# Designing a minibinder against a HerA barrel domain protein

The target is a helicase HerA barrel domain-containing protein from Bacillota.

Target sequence: MPTHIGEVIESKTTQFICQATELHRAPDFGSFVQVQDEHCSIVGVVYNTTTVSSDPSRKPVAYGQTEDELRRQQPQIFQLLRTYFDVLVVGYYQNHQYCGFLPPQPSRIHSFVQQCSDGQYKEISQNINYISAILSSGCECTDELVAALIRNCSRYHDDATEYQRRVGSELRRLLAADYERFKTIIRRVRQ

Starting binder sequence: PKLSEEEIEELFDEAMDNPTKEAVAEFKEIMSKYMGPEQAELVDEMIEILEEFLAFISDDEEENE

Modelled complex:
């Protein structure tokens, strides 16, 4: 049985927010995650992670101690903390088939979330729909997110050079005449 | 006769549509012969973009053993 890494606490068609099952243990920026649902498994990319107090009136203060010291001396302060990660929806699975566009219904609150498998990375990234979703999202750091995903997905394709050529050509078309932005993104993929 | 900016942009777009070493070399050769000196900064930037795209496509190859 796959172990879940988070639980949906806020959901809309284009994105959802999860609480991580363990403090500071959110999936990496630019990783694919999936929501298990009776009708479809919604797929998204992690684009932000936040650790905050669950009580807005009791924000953390700077103690000047290491984490190990704090856990020994004041473990109660960690009980208020929650780690949340924000997920941009890029597609869904229905009838074991990946669809690279928005699902008919959003994920359900309290649904469990798990990381996508290596085979799913390959399926999700067979076309550039995930890049289109990111660029149209209005999220902060879209260029960083696009670069991170191109890096992460390239290794799952048998011909990584051909994958990168195809992705570069499609990225150029999506960016139209903004060639400085294109140059910046592909340079970041290489770094 | 020197190239117009529109003609330069068309040649650049053709190279960007199929970025090969040969296409980039041809773009450079045409620019060296037919661009005006007032266009040099624009063309230098275009060449940089083409070379970045070539490097992006071919970058991962030294691991092919």
């Amino acid at each position: 049985m796959p172990t879940h890494i988070g639980e949906v606490i806020e959901s809309k068609t284009t994105q959802f927010i999860c609480q991580a099952t363990e403090l500071h243990r959110a999936p990496d920026f630019g990783s694919f995650v999936q929501v298990q649902d009776e009708h479809c498994s919604i797929v998204g990319v992690v684009y932000n992670t936040t650790t905050v107090s669950s009580d807005p009136s009791r924000k953390p203060v700077a103690y000047g101690q290491t984490e190990d010291e704090l856990r020994r001396q004041q473990p109660q302060i960690f009980q208020l903390l929650r780690t949340y990660f924000d997920v941009l929806v890029v597609g869904y699975y229905q009838n074991h088939q990946y669809c690279g566009f928005l699902p008919p219904q959003p994920s359900r609150i309290h649904s469990f979330v798990q990381q996508c498998s290596d085979g799913q990375y390959k399926e999700i990234s067979q076309n550039i729909n995930y890049i289109s979703a990111i660029l149209s999202s209005g999220c902060e750091c879209t260029d960083e997110l696009v670069a991170a995903l191109i890096r992460n997905c390239s290794r799952y394709h048998d011909d990584a050079t051909e994958y990168q050529r195809r992705v570069g050509s499609e990225l150029r078309r999506l960016l139209a005449a903004d060639y400085e932005r294109f140059k910046t993104i592909i340079r970041r993929v290489r770094q | 006769p020197k190239l117009s900016e529109e003609e330069i942009e068309e040649l650049f777009d053709e190279a960007m549509d199929n970025p090969t070493k040969e296409a980039v070399a041809e773009f450079k050769e045409i620019m060296s012969k037919y661009m005006g000196p007032e266009q040099a900064e624009l063309v230098d930037e275009m060449i940089e973009i083409l070379e970045e795209f070539l490097a992006f496509i071919s970058d991962d190859e030294e691991e092919n053993e």

Every structure and binding outcome here is predicted from a modelled interface, not measured.

## Salt bridges and neighbouring hydrophobic contacts

The first mutant changes binder aspartate 13 to leucine and glutamate 52 to glutamine, and predicted affinity falls. In the starting design, Asp13 on helix 1 forms a salt bridge with target Arg172, and Glu52 on helix 3 with target Arg187. The mutant cannot be placed reliably, plausibly because neither replacement offers these arginines a negative charge. The starting design remains the current lead.

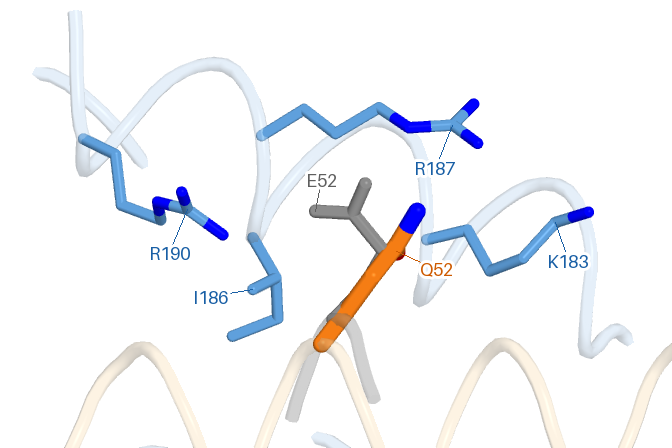
Binder glutamate 52 to glutamine, with the old side chain gray, the new one orange, and target Lys183, Ile186, Arg187 and Arg190 blue. These views use one predicted model apiece and draw its polar contacts as dashes; some don't hold up in repeat predictions, and the text doesn't count them.

Changing aspartate 13 to glutamate and phenylalanine 56 to leucine leaves predicted affinity about the same, and neither mutation is kept. Glu13 retains the bridge to target Arg172 and also reaches Arg173. On helix 3, Leu56 lies against target Gln164, Ile186, Val189 and Arg190 just as phenylalanine does, suggesting that this patch does not require an aromatic ring.

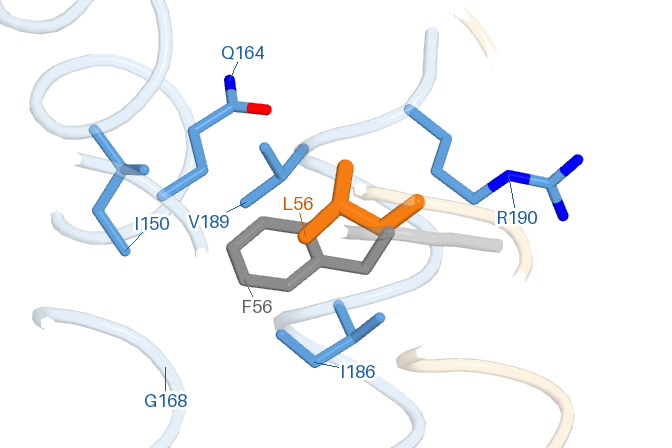
Phenylalanine 56 to leucine, beside target Gln164, Ile186, Val189 and Arg190.

With methionine 16 to valine and aspartate 59 to glutamate, the modelled interface neither improves nor deteriorates appreciably, so the current lead stands. On helix 1, Met16 touches target Arg172 and Phe182, whereas the shorter valine touches Ser169 and Arg172. On helix 3, Glu59 loses the bridge that aspartate makes to target Arg190. These changes either cost little or offset one another.

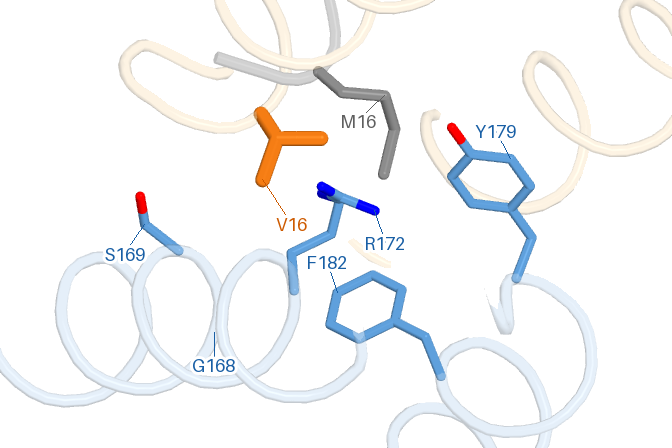
Methionine 16 to valine, near target Ser169, Arg172 and Phe182.

Predicted affinity also holds steady when phenylalanine 56 to leucine is paired with aspartate 59 to tryptophan. Leu56 keeps target Ile186, Val189 and Arg190, though not Gln164, while Trp59 gives up the Arg190 bridge and finds no lasting partner. That bridge appears dispensable in this background. The mutant is set aside.

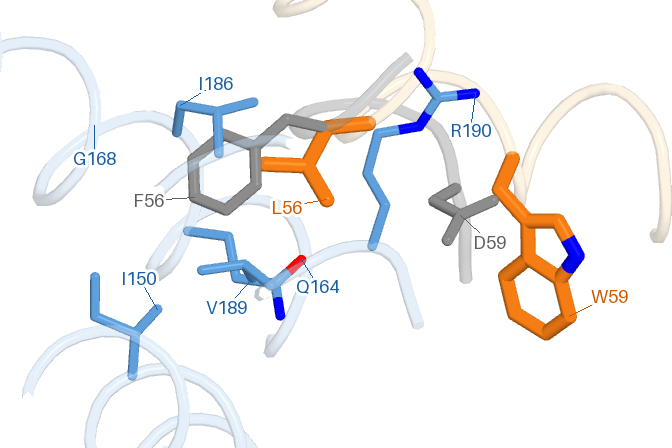
Phenylalanine 56 to leucine and aspartate 59 to tryptophan, with target Gln164, Ile186, Val189 and Arg190.

Mutating isoleucine 49 to glutamate, on helix 3, is predicted to destabilize the complex. Ile49 rests against target Tyr179 and Lys183, and the mutant has no dependable binding mode. Although a lysine is nearby, the site probably favors nonpolar contact with the tyrosine ring and the lysine's hydrocarbon stem, where a carboxylate would be costly to bury. Isoleucine stays.

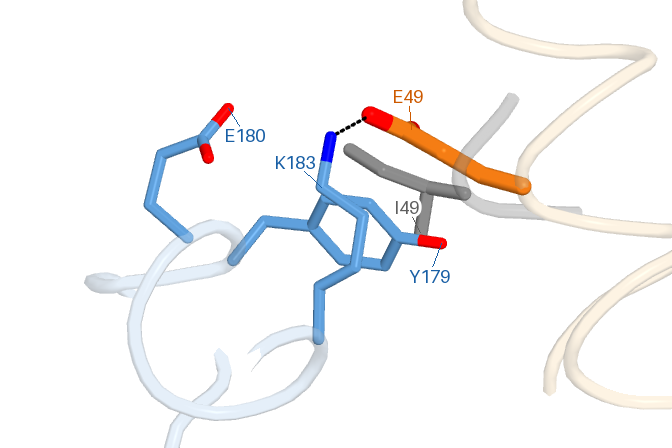
Isoleucine 49 to glutamate, beside target Tyr179, Glu180 and Lys183.

For methionine 16 to aspartate with glutamate 52 to tryptophan, predicted affinity is lower, and both mutations are discarded. The mutant's position on the target is uncertain, leaving only the old contacts as a guide. A charge replaces the methionine that packs against target Arg172 and Phe182, and a bulky neutral ring replaces the acid paired with Arg187. Either could account for the loss.

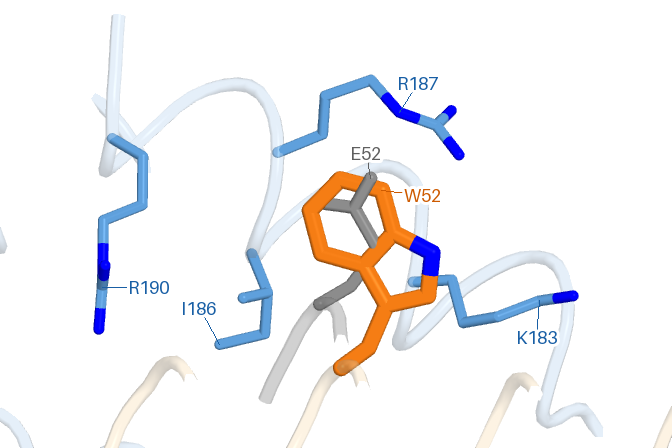
Glutamate 52 to tryptophan, among target Lys183, Ile186, Arg187 and Arg190.

## The surface around target Arg165

When isoleucine 57 is changed to leucine, predicted affinity rises, and this mutant becomes the current lead. Ile57 on helix 3 contacts target Arg165, while leucine contacts Gln164 as well. Moving the side-chain branch farther from the backbone may give a closer fit, and leucine generally suits helices better. The gain comes even though binder Glu48 loses its packing with target Lys183 and its bridge to Arg187, and binder Asp59 its bridge to Arg190.

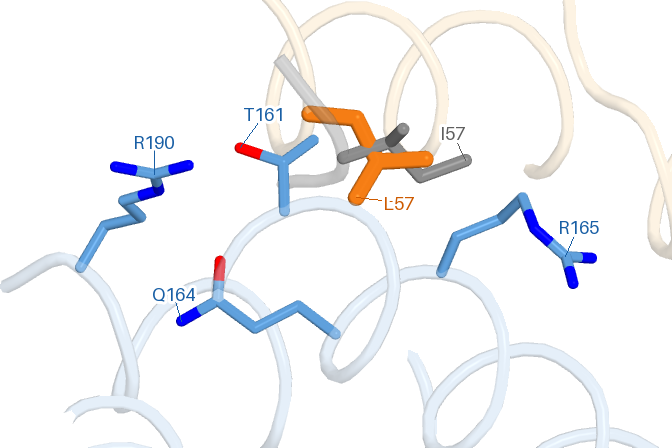
Isoleucine 57 to leucine, with target Thr161, Gln164, Arg165 and Arg190.

Adding proline 19 to alanine and aspartate 59 to glutamate improves the modelled interface, and both join the current lead. Ala19, in a loop, keeps proline's contact with target Arg165, although a backbone hydrogen bond between binder Asp17 and that arginine disappears. Glu59 restores the bridge to target Arg190. Its longer reach may help, but it made no such bridge when paired with Val16, so a more pliable loop or the presence of Leu57 may also matter.

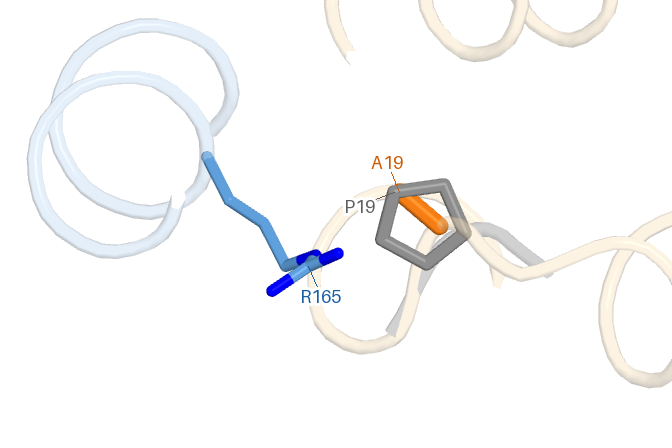
Proline 19 to alanine, next to target Arg165.

## Target Tyr179 and the periphery of the interface

Methionine 16 to valine with glutamate 45 to leucine decreases predicted affinity, and the pair is dropped. Val16 keeps target Arg172 but loses Ser169 and Phe182. On helix 3, Leu45 extends glutamate's contact with target Tyr179 to Glu180 and Lys183. Elsewhere, binder Glu9, Leu42 and Glu48 gain contacts, while Ile49, Glu52 and Phe53 lose their packing with target Arg172, Lys183 and Phe182, respectively. Poorer coverage of Phe182 may outweigh the gains, but valine was tolerated earlier and neither mutation is isolated.

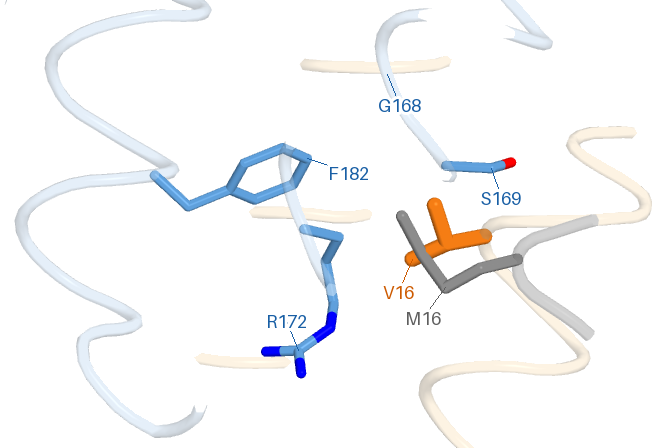
Methionine 16 to valine, facing target Gly168, Ser169, Arg172 and Phe182.

Glutamate 62 to alanine makes no appreciable difference to predicted affinity and is not retained. Neither side chain engages the target consistently from this position near the end of helix 3. A new contact between binder Asp13 and target Arg173 brings no evident benefit.

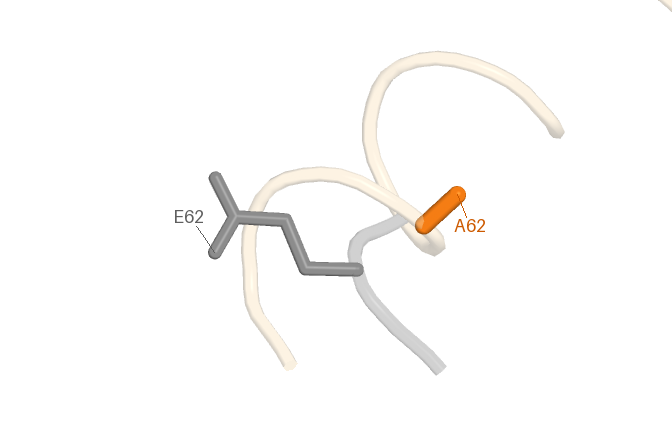
Glutamate 62 to alanine, with no target residue close enough to draw.

The modelled interface deteriorates sharply with phenylalanine 12 to tyrosine and glutamate 45 to leucine. In the current lead, which is kept, Phe12 on helix 1 packs against target Arg172 and Tyr179, and Glu45 also touches Tyr179. No reliable arrangement emerges for the mutant. Altering both neighbours of that tyrosine may disrupt the fit around it, though the share of each is unknown.

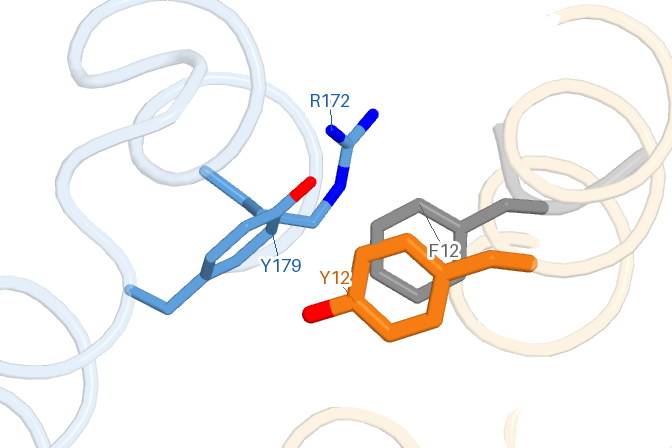
Phenylalanine 12 to tyrosine, beside target Arg172 and Tyr179.

Methionine 46 to glutamine, on helix 3, is predicted to stabilize the complex and enters the current lead. Methionine only grazes target Tyr179, whereas glutamine both packs against it and forms a hydrogen bond to it. An amide of similar length seems well suited to a residue that is at once aromatic and polar. Binder Leu42 also gains contact with Tyr179, and binder Glu9 forms a salt bridge with target Arg172.

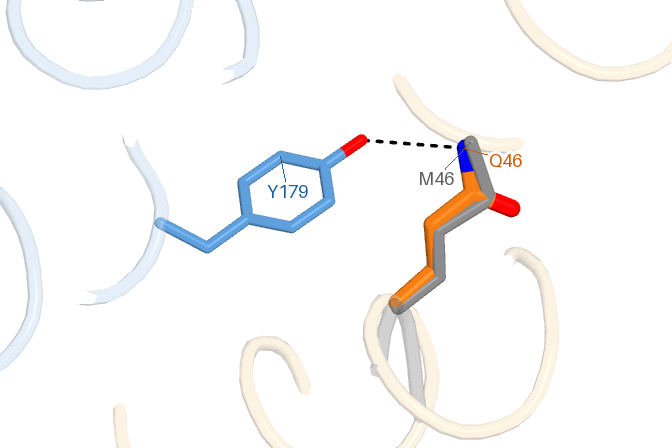
Methionine 46 to glutamine, next to target Tyr179.

Predicted affinity is essentially unchanged by glutamate 5 to lysine, so glutamate stays. Neither residue has a persistent target partner from this early position on helix 1, which probably explains why even a charge reversal is tolerated.

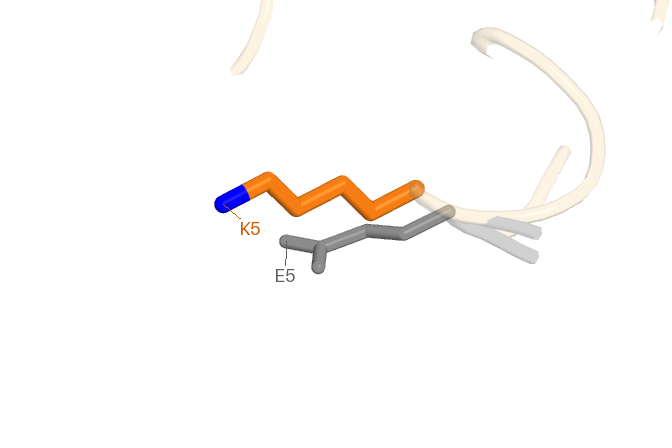
Glutamate 5 to lysine, with no target residue near enough to show.

## The packing faces of helices 1 and 3

Combining glutamate 45 to leucine, phenylalanine 56 to leucine and aspartate 60 to threonine increases predicted affinity, and all three helix 3 mutations pass into the current lead. Leu45 adds target Glu180 and Lys183 to its Tyr179 contact, and Leu56 preserves phenylalanine's partners. Where Asp60 only brushes target Gln164, Thr60 hydrogen-bonds to it and packs against both it and Ala160, as befits a side chain bearing a hydroxyl and a methyl group.

Binder Glu52 also trades packing with target Lys183 for Ile186 and Arg190, gaining a bridge to the latter, while binder Phe53 loses target Phe182. Thr60 is a plausible contributor, since earlier mutants carrying either leucine brought no gain, but the three effects cannot be separated.

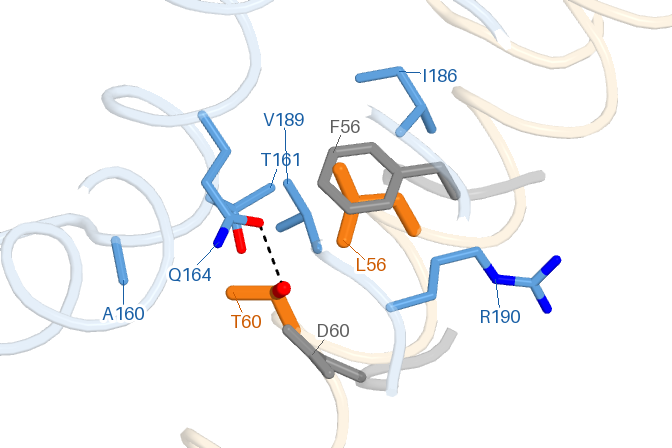
Phenylalanine 56 to leucine and aspartate 60 to threonine, with target Ala160, Gln164, Ile186, Val189 and Arg190.

With phenylalanine 12 to tyrosine alone, predicted affinity is lower, and phenylalanine is retained. Tyr12 still lies against target Arg172 and Tyr179, and binder Glu48 even regains packing with target Lys183 and a bridge to Arg187. The contacts therefore do not explain the loss. A cost of burying the added hydroxyl would fit both mutants that carry Tyr12.

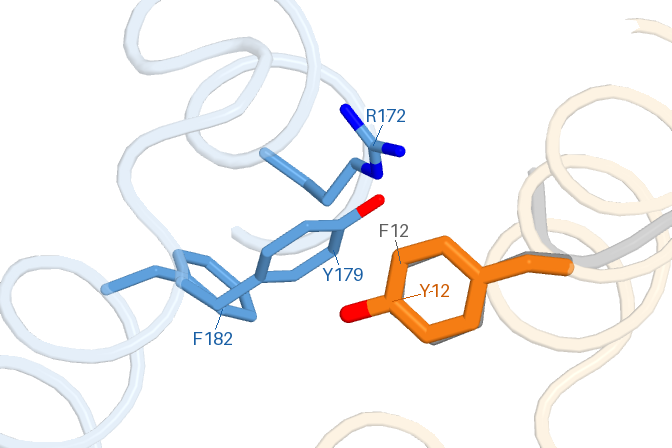
Phenylalanine 12 to tyrosine, among target Arg172, Tyr179 and Phe182.

Changing phenylalanine 53 to glutamine makes predicted affinity fall steeply, and the current lead stands. From helix 3, the ring covers target Gln164, Arg165, Gly168 and Ile186, and without it the binder cannot be positioned with confidence. Because glycine has no side chain, Gly168 probably leaves a hollow that a broad hydrophobic ring fills and a flexible amide does not.

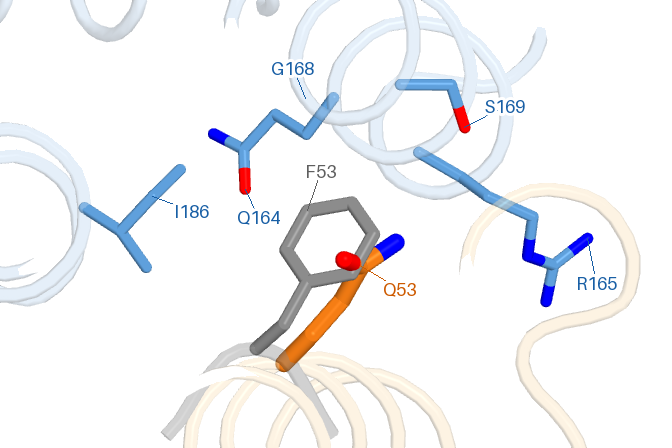
Phenylalanine 53 to glutamine, facing target Gln164, Arg165, Gly168, Ser169 and Ile186.

## The interface as a whole

The best design carries Ala19, Leu45, Gln46, Leu56, Leu57, Glu59 and Thr60. Its interface is modelled with confidence, and its predicted affinity is far higher than that of the starting design.

Final binder sequence: PKLSEEEIEELFDEAMDNATKEAVAEFKEIMSKYMGPEQAELVDLQIEILEEFLALLSETEEENE

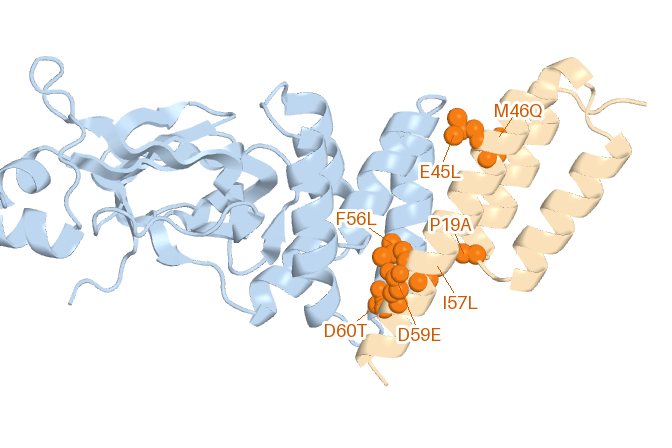
The final complex, with the target pale blue, the binder pale orange and side chains that differ from the start as orange spheres.

The predictions favor a hydrophobic centre built from binder Phe12, Ile49 and Phe53, each of which loses predicted affinity when it alone is replaced by a more polar residue. Met16 adds packing against target Arg172 and Phe182. Leucine is preferred to isoleucine at binder position 57, beside target Gln164 and Arg165, while position 56 accepts leucine or phenylalanine.

Around this centre, the models favor neutral polar side chains that both pack and hydrogen-bond: Gln46 against target Tyr179 and, less certainly, Thr60 against target Gln164. Binder acids complement the target's positive charges, with Glu9 and Asp13 meeting Arg172, Asp17 meeting Arg173, Glu48 meeting Lys183, Glu52 meeting Arg187 and Arg190, and Glu59 meeting Arg190. Like Thr60, the residues Ala19, Leu45 and Glu59 are supported only in combination, and the mutations at peripheral positions 5 and 62 make little difference.

The predictions argue against a charge at binder position 49, a polar amide at 53 or an added hydroxyl at 12. On the weaker evidence of paired mutations, they also disfavor an acid at position 16 and the removal of the acids at 13 and 52.